Student: Which surface does this nanobody cover? The target is a secretion system C-terminal sorting domain-containing protein from Hymenobacter.

Target sequence: MSIPAAIAQPATKPTAKTALEEKSLLVFPNPSTGIVHISISGAEGRKMELRILNVIGTVIYRESLTELNDRFTKTLDLSKFASGLYYVKLESDESSTMRKLVIR

Starting nanobody: QVQLVESGGGMVQPGGSLRLSCAASGFIVISSDMSWVRRAPGKGPEWVSSILEGGGERLYADSVKGRFTISRDNAKNTLYLQMNSLKPEDTALYYCAKEKLTADGISLDWGQGTQVTVSS

Predicted starting complex, target first:
């Protein structure tokens, strides 16, 4: 027969906004052979645009992200694109984050 | 205002070597990703090589890997491309390019280019 734990006094929780400001965009593996995983955190309730650009500025991938949960993960197959340097850009009306991606 | 001036092009036999230079002003070369892009006759632009800001990771297109070396001289604010074992397919107008991040995406600031011609 287990003994119930004493009930602690309620505490005000921090807002999700404060917890969401770190490590908002991860792109891996990097370098990649073409299969790329994109992880976005801290974007819950926001509208975001994800773009991948080559060095010349051509957008090779674009996706509007709406209704995001706390964590979002997407896998892309970019193996049809040439080896080289790419930029993965994540934007909202409040922020912009970019990661370099090398495809071998 | 950003300015990029390429030089060092010329005519060379297959197997020869050239070193291209890109004198930069209006920004600090080490603080930007820098690239060489080439345009062969009748073709669109082709990425050749990049050196990344900060740590200076160097990247090469498969077609030039092992033959070309990108470098920079931070004291002279100058980007270089050493081209060895040149082939006729390397014939192109070579541009030095600085990445420019904008609210809408990425673009490049370009120089005027320097012509490289490889023929027997």

Tutor: It covers a patch of strands and adjoining loops, with both nonpolar and charged side chains. All structures and outcomes here are computed rather than measured. Numbering runs sequentially along each chain, not by an antibody scheme. Each step mutates the best nanobody so far, the incumbent.

Student: Ile106 in CDR3 rests against the target's Leu53, Gly57 and Tyr87. How does Ile106Met bind compared with the incumbent?

Tutor: About equally in the prediction, so isoleucine stays. Methionine touches the target's Tyr87 and Met98, apparently an even trade.

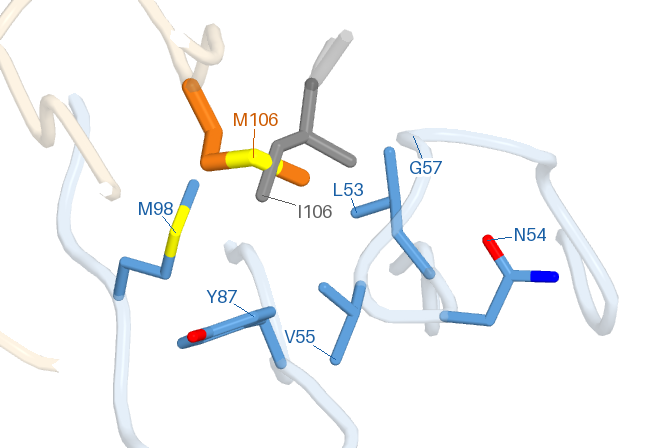
Ile106Met, with the old side chain gray, the new one orange, and target residues including Leu53, Tyr87 and Met98 blue. These views use one predicted model apiece and draw its polar contacts as dashes; only those that persist from model to model count as bonds in the text.

Student: Ala103 in CDR3 grazes the target's Arg51, Lys89 and Glu91. Is binding up, down or flat with Ala103Thr?

Tutor: Flat, as modelled, so alanine stays. Binder Val37 gains contact with target Ile56, but threonine only brushes the target's Lys89 and Glu91, probably adding little.

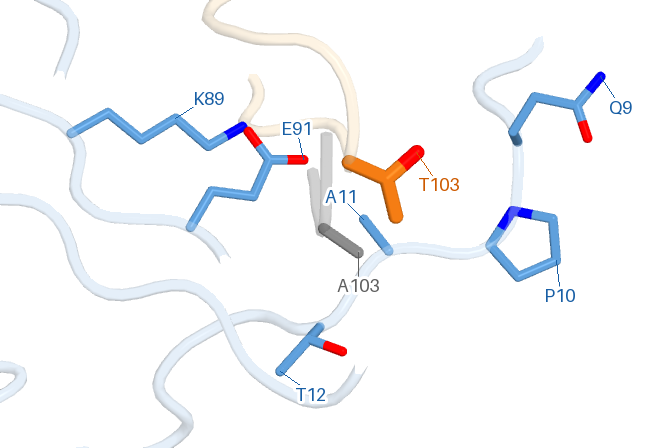
Ala103Thr near target Lys89 and Glu91, with the old binder laid onto the new pose.

Student: Leu59 in CDR2 lies against the target's Leu85 and Val102. Does Leu59Lys gain affinity?

Tutor: No, predicted affinity falls sharply. No reliable pose emerges, but a charge probably suits this nonpolar patch poorly.

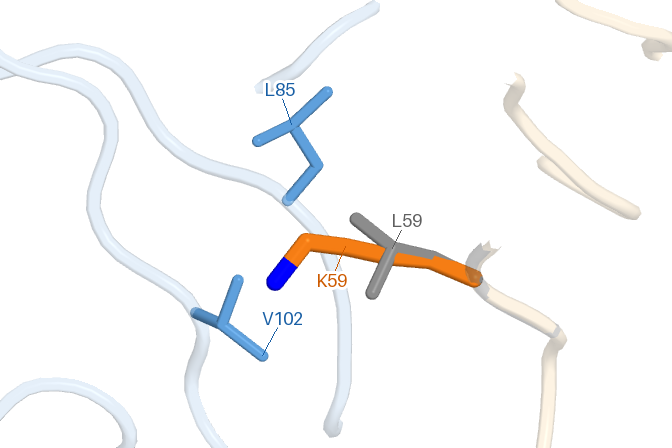
Leu59Lys near target Leu85 and Val102, with the variant laid onto the earlier pose.

Student: Ser35 in CDR1 just reaches target Val55. Would Ser35Phe improve our binder?

Tutor: No, it is a predicted setback. The binder's placement becomes uncertain, perhaps because the ring lacks room.

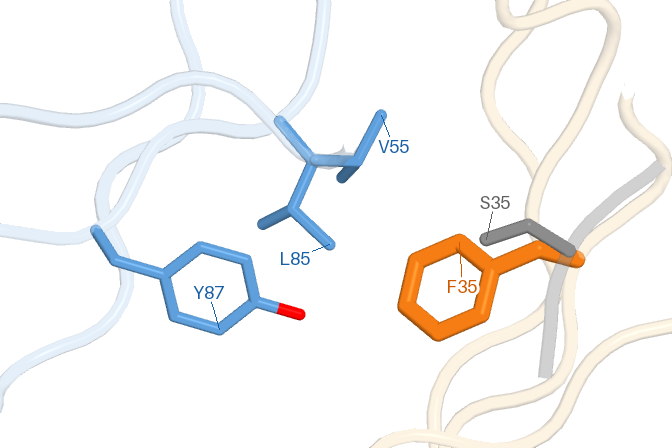
Ser35Phe with target Val55, Leu85 and Tyr87.

Student: Asp33 in CDR1 hydrogen-bonds to target Tyr87 and forms a salt bridge with target Lys100. Does Asp33Thr make the binder stick better?

Tutor: Yes, predicted binding improves, and this becomes the incumbent. Threonine hydrogen-bonds to Lys100 and the pose shifts. Binder Glu99 now touches and hydrogen-bonds to Tyr87, while binder Trp47 reaches target Ile56. The binder's Leu101, Thr102 and Asp104 lose their respective contacts with the target's Met98, Lys89 and Arg51. A neutral residue may let Glu99 settle in with less repulsion.

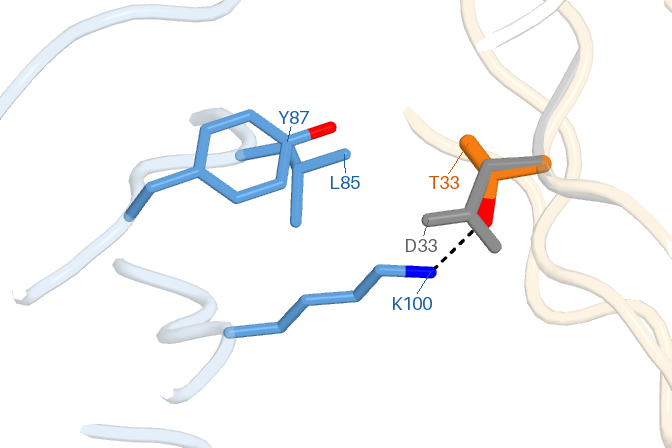
Asp33Thr near target Tyr87 and Lys100, with the old binder laid onto the new pose.

Student: Asp104 in CDR3 now touches target Pro14 and makes a backbone hydrogen bond to target Lys89. How does Asp104Glu compare?

Tutor: It is predicted to bind much like the incumbent, which stays. The backbone bond persists, probably indifferent to side-chain length. The binder's Leu101 and Leu108 pick up the target's Met98 and Val55, while binder Trp110 leaves target Ile3.

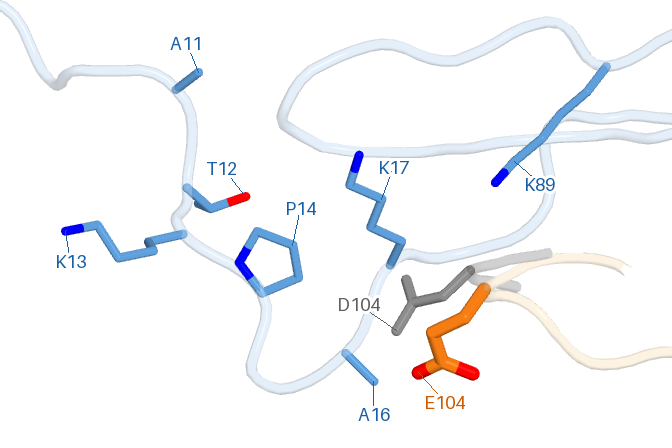
Asp104Glu with target Pro14, Lys17 and Lys89.

Student: Glu53 in CDR2 forms a salt bridge with target Lys100. Up, down or flat for Glu53Ala?

Tutor: Down, in the prediction. Alanine makes no lasting contact, the pose shifts, and binder Thr33 also loses its bond to Lys100. The bridge probably helps hold that lysine in place.

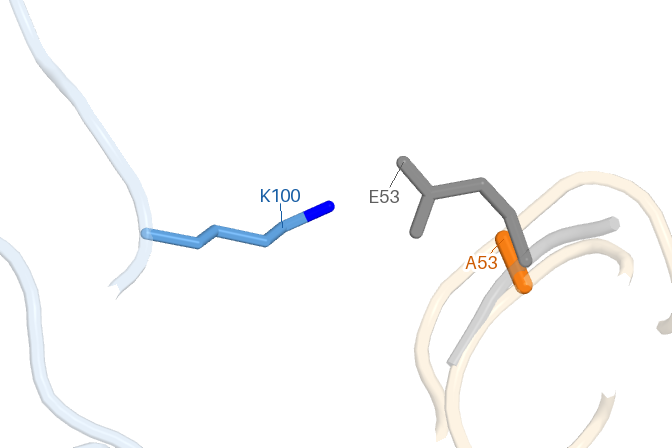
Glu53Ala with target Lys100.

Student: Back to Asp104, against the target's Pro14 and Lys89. Does Asp104Ser gain affinity?

Tutor: No, predicted affinity is about unchanged, so aspartate stays. The pose moves, yet serine keeps the backbone bond to Lys89, suggesting that the charge is dispensable here.

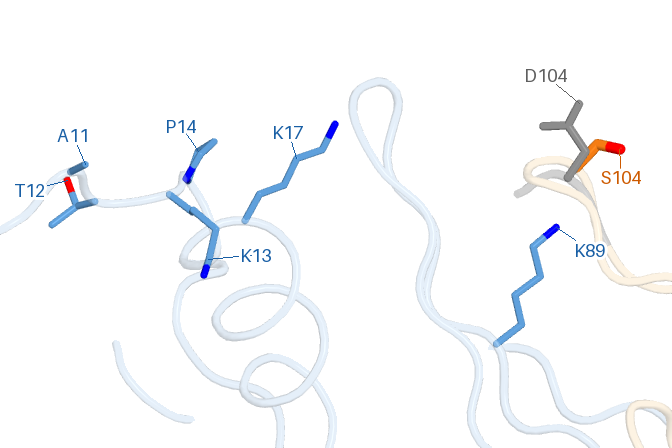
Asp104Ser with target Pro14, Lys17 and Lys89.

Student: Ser50 in CDR2 skims the target's Val55 and Leu85. Would switching to Ser50Trp be an improvement?

Tutor: No, a large predicted setback, with no dependable pose. Where serine already reaches the target, tryptophan probably cannot fit.

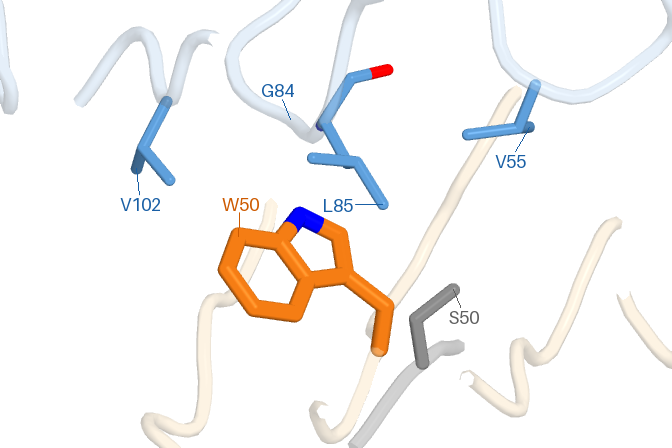
Ser50Trp with target Val55, Gly84, Leu85 and Val102.

Student: Leu52 in CDR2 sits against target Leu85. Does Leu52Phe stick better?

Tutor: No, predicted binding is far worse, and the binder's position is unresolved. Phenylalanine is nonpolar too, so size or shape is the likely problem.

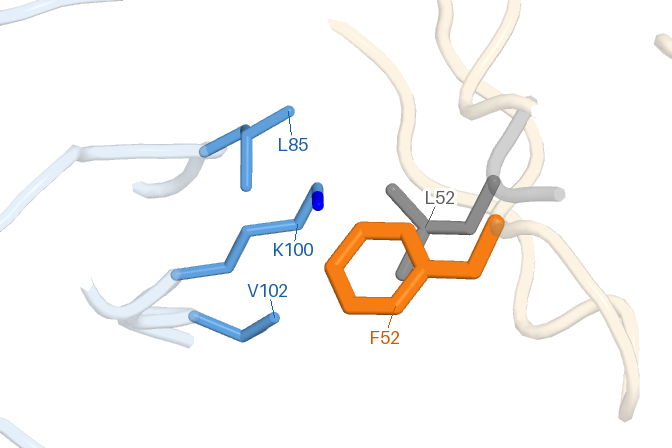
Leu52Phe with target Leu85, Lys100 and Val102.

Student: In the incumbent, Ile106 now leans only on target Tyr87. How does Ile106Met compare on this background?

Tutor: It is predicted to bind more tightly and becomes the incumbent. The pose shifts, methionine spans the target's Val55, Tyr87 and Met98, and binder Leu108 meets Val55 too. Its flexible chain may suit the arrangement that follows Asp33Thr, the only sequence difference from the earlier attempt.

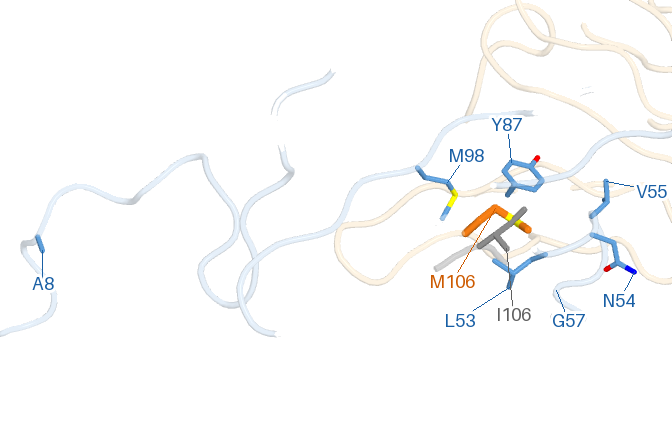
Ile106Met with target Val55, Tyr87 and Met98.

Student: Gly105 in CDR3 lightly touches the target's Lys89 and Met98. Up, down or flat for Gly105Glu?

Tutor: Up, as modelled, and it is carried forward. Glutamate only grazes Met98, but binder Leu101 now lies across the target's Tyr87, Met98 and Lys100, while binder Met106 gives up Met98. The benefit looks indirect: replacing flexible glycine may steady the loop.

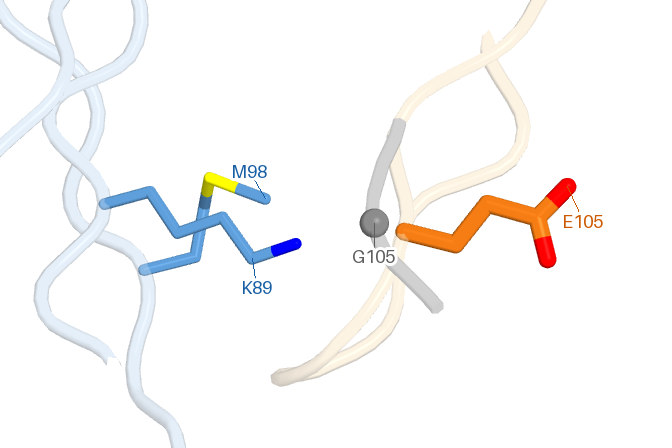
Gly105Glu with target Lys89 and Met98.

Student: Take Leu101 in CDR3, on the target's Tyr87, Met98 and Lys100. Does Leu101Gln raise affinity?

Tutor: No, predicted affinity drops greatly. Glutamine merely brushes Lys100, and the binder's Thr33, Ala103 and Asp104 each lose a contact. A polar amide probably cannot replace leucine against the ring, the methionine and the lysine's hydrocarbon stem.

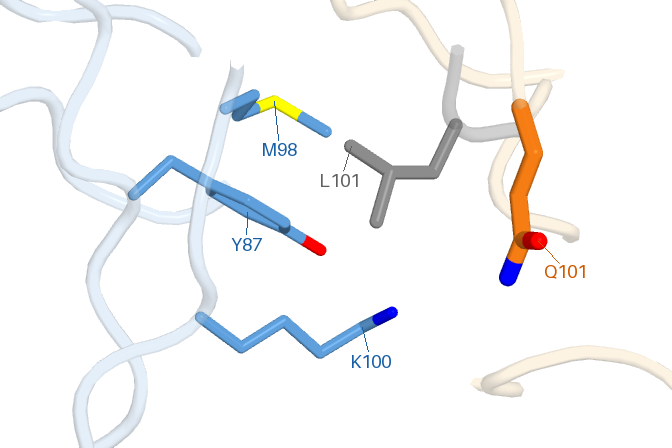
Leu101Gln with target Tyr87, Met98 and Lys100.

Student: Asp104 now hydrogen-bonds to target Ser96, keeps its backbone bond to target Lys89, and sits near the like-charged target Glu91. Would Asp104Glu improve this incumbent?

Tutor: No, the prediction is a lateral change, so aspartate stays. Glutamate keeps the Lys89 bond and leaves Ser96 and Glu91 to lie against target Lys17, hydrogen-bonding to its backbone. The gains and losses seem to cancel.

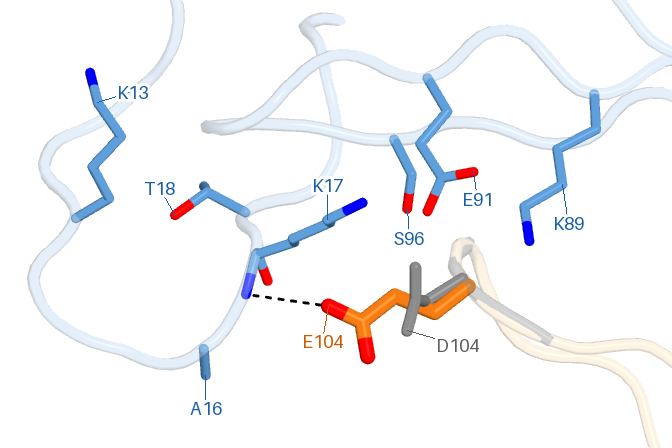
Asp104Glu with target Lys17, Lys89, Glu91 and Ser96.

Student: Leu52 still rests on target Leu85. Does Leu52Trp help the binder stick?

Tutor: No, modelled binding is much worse. Tryptophan touches target Val102 instead, and binder Leu108 loses target Val55. Together with phenylalanine, this suggests a site that fits leucine better than aromatic rings.

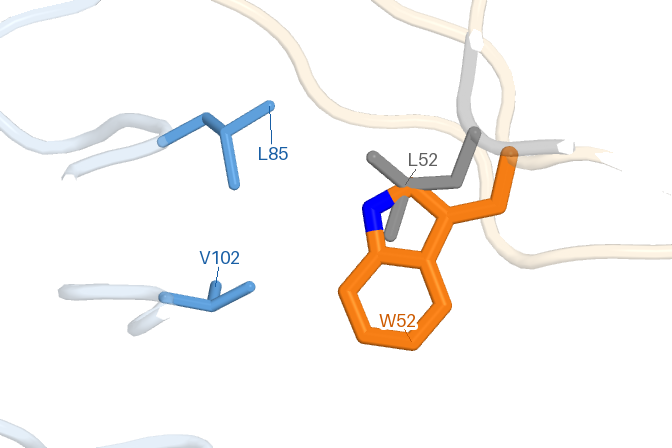
Leu52Trp with target Leu85 and Val102.

Student: Thr102 in CDR3 makes only glancing contact with target Met98. How does Thr102Gly compare?

Tutor: It is predicted to bind more weakly. Glycine has no stable contact, and the binder's Leu101, Ala103 and Asp104 lose their respective holds on the target's Lys100, Ala19 and Ser96. Added flexibility probably unsettles the loop.

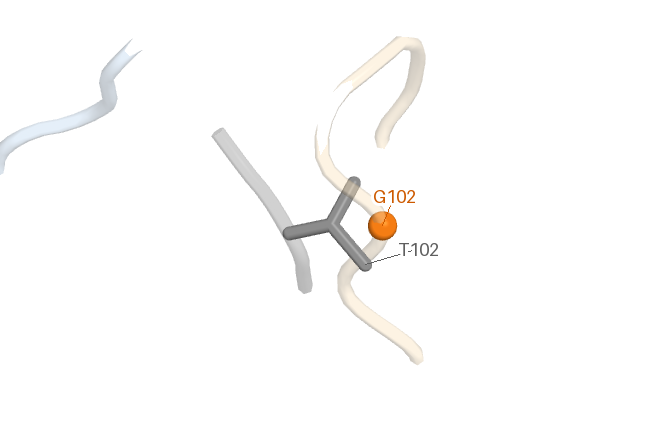
Thr102Gly, with the old binder laid onto the new pose and no target residue close enough to draw.

Student: Leu108 in CDR3 presses on target Val55. Is Leu108Ile a gain in affinity?

Tutor: No, it is a large predicted loss. Isoleucine hardly reaches Val55, and binder Met106 loses that contact too, though it regains target Met98. Branching closer to the backbone may spoil the fit of both residues.

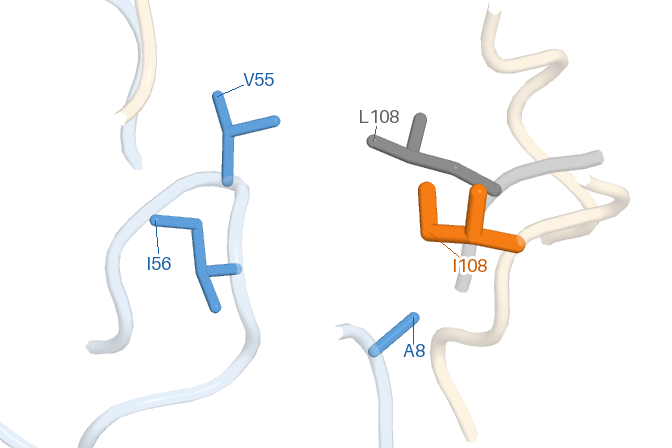
Leu108Ile with target Ala8, Val55 and Ile56.

Student: Glu105 grazes target Met98. Up, down or flat for Glu105Ser?

Tutor: Flat, by prediction, so glutamate stays. Serine grazes Met98 likewise, supporting the idea that the earlier gain comes from replacing glycine rather than adding charge.

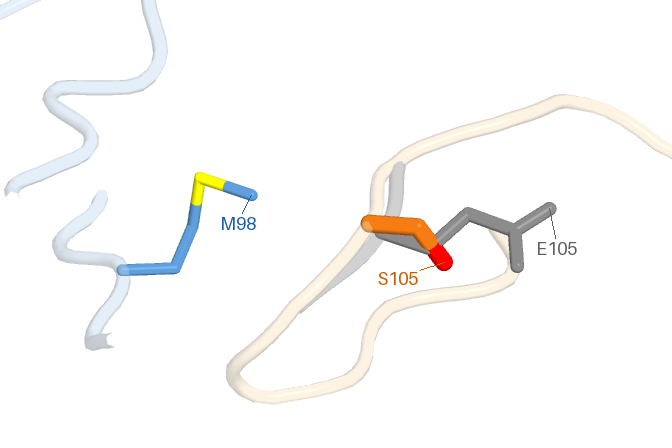
Glu105Ser with target Met98.

Student: Ala103 now touches target Ala19 and makes a backbone hydrogen bond to target Ser96. Would Ala103Ser be an improvement?

Tutor: No, a sideways move in the prediction, so alanine stays. Serine keeps the backbone bond and loses the Ala19 contact, which seems to matter little.

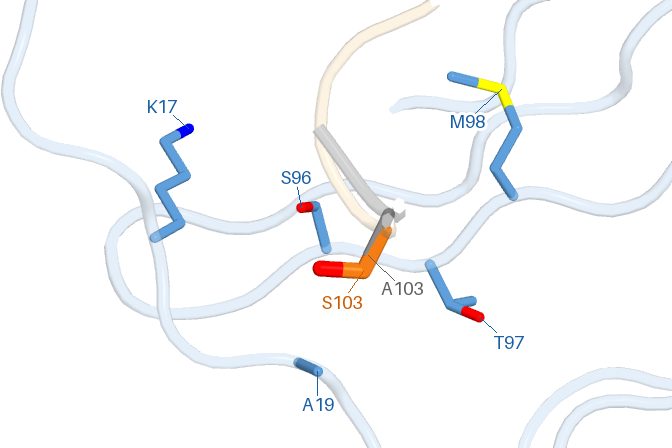
Ala103Ser with target Ala19, Ser96 and Met98.

Student: Which design is best overall?

Tutor: Asp33Thr/Gly105Glu/Ile106Met, which is predicted to bind far better than the start and has a confidently modelled interface.

Final sequence: QVQLVESGGGMVQPGGSLRLSCAASGFIVISSTMSWVRRAPGKGPEWVSSILEGGGERLYADSVKGRFTISRDNAKNTLYLQMNSLKPEDTALYYCAKEKLTADEMSLDWGQGTQVTVSS

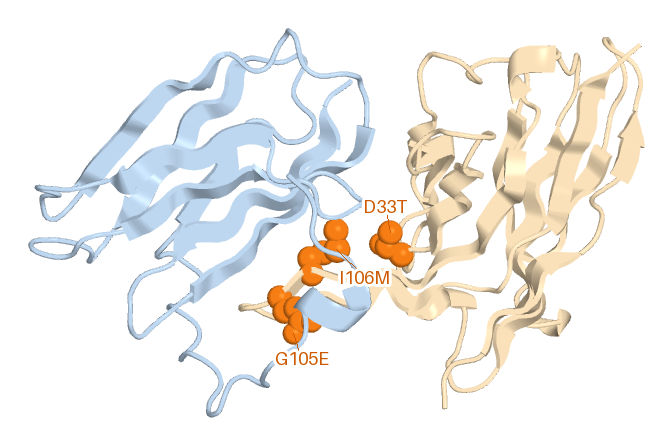
The final complex, with the target pale blue, the binder pale orange, and the Asp33Thr/Gly105Glu/Ile106Met side chains as orange spheres.

Student: What does this target want from a binder?

Tutor: The predictions favor closely fitted nonpolar side chains. The binder's Leu52 and Leu59 cover the target's Leu85 and Val102 patch, binder Leu101 lies over target Tyr87 and Met98, and the binder's Met106 and Leu108 meet target Val55. The binder's framework residues Val37, Pro45 and Trp47 surround target Ile56, though no step tests them.

Around target Lys100, they favor acidic partners at binder positions 53 and 99, the latter untested, and neutral threonine at 33. Methionine at 106 helps only once that threonine is present. In CDR3, they favor residues other than glycine at 102 and 105, while 103 and 104, which make backbone hydrogen bonds, tolerate the substitutions tried.

They argue against aromatic bulk at binder positions 35, 50 and 52, a charged or polar replacement for leucine at 59 or 101, losing the acid at 53, and even isoleucine for leucine at 108.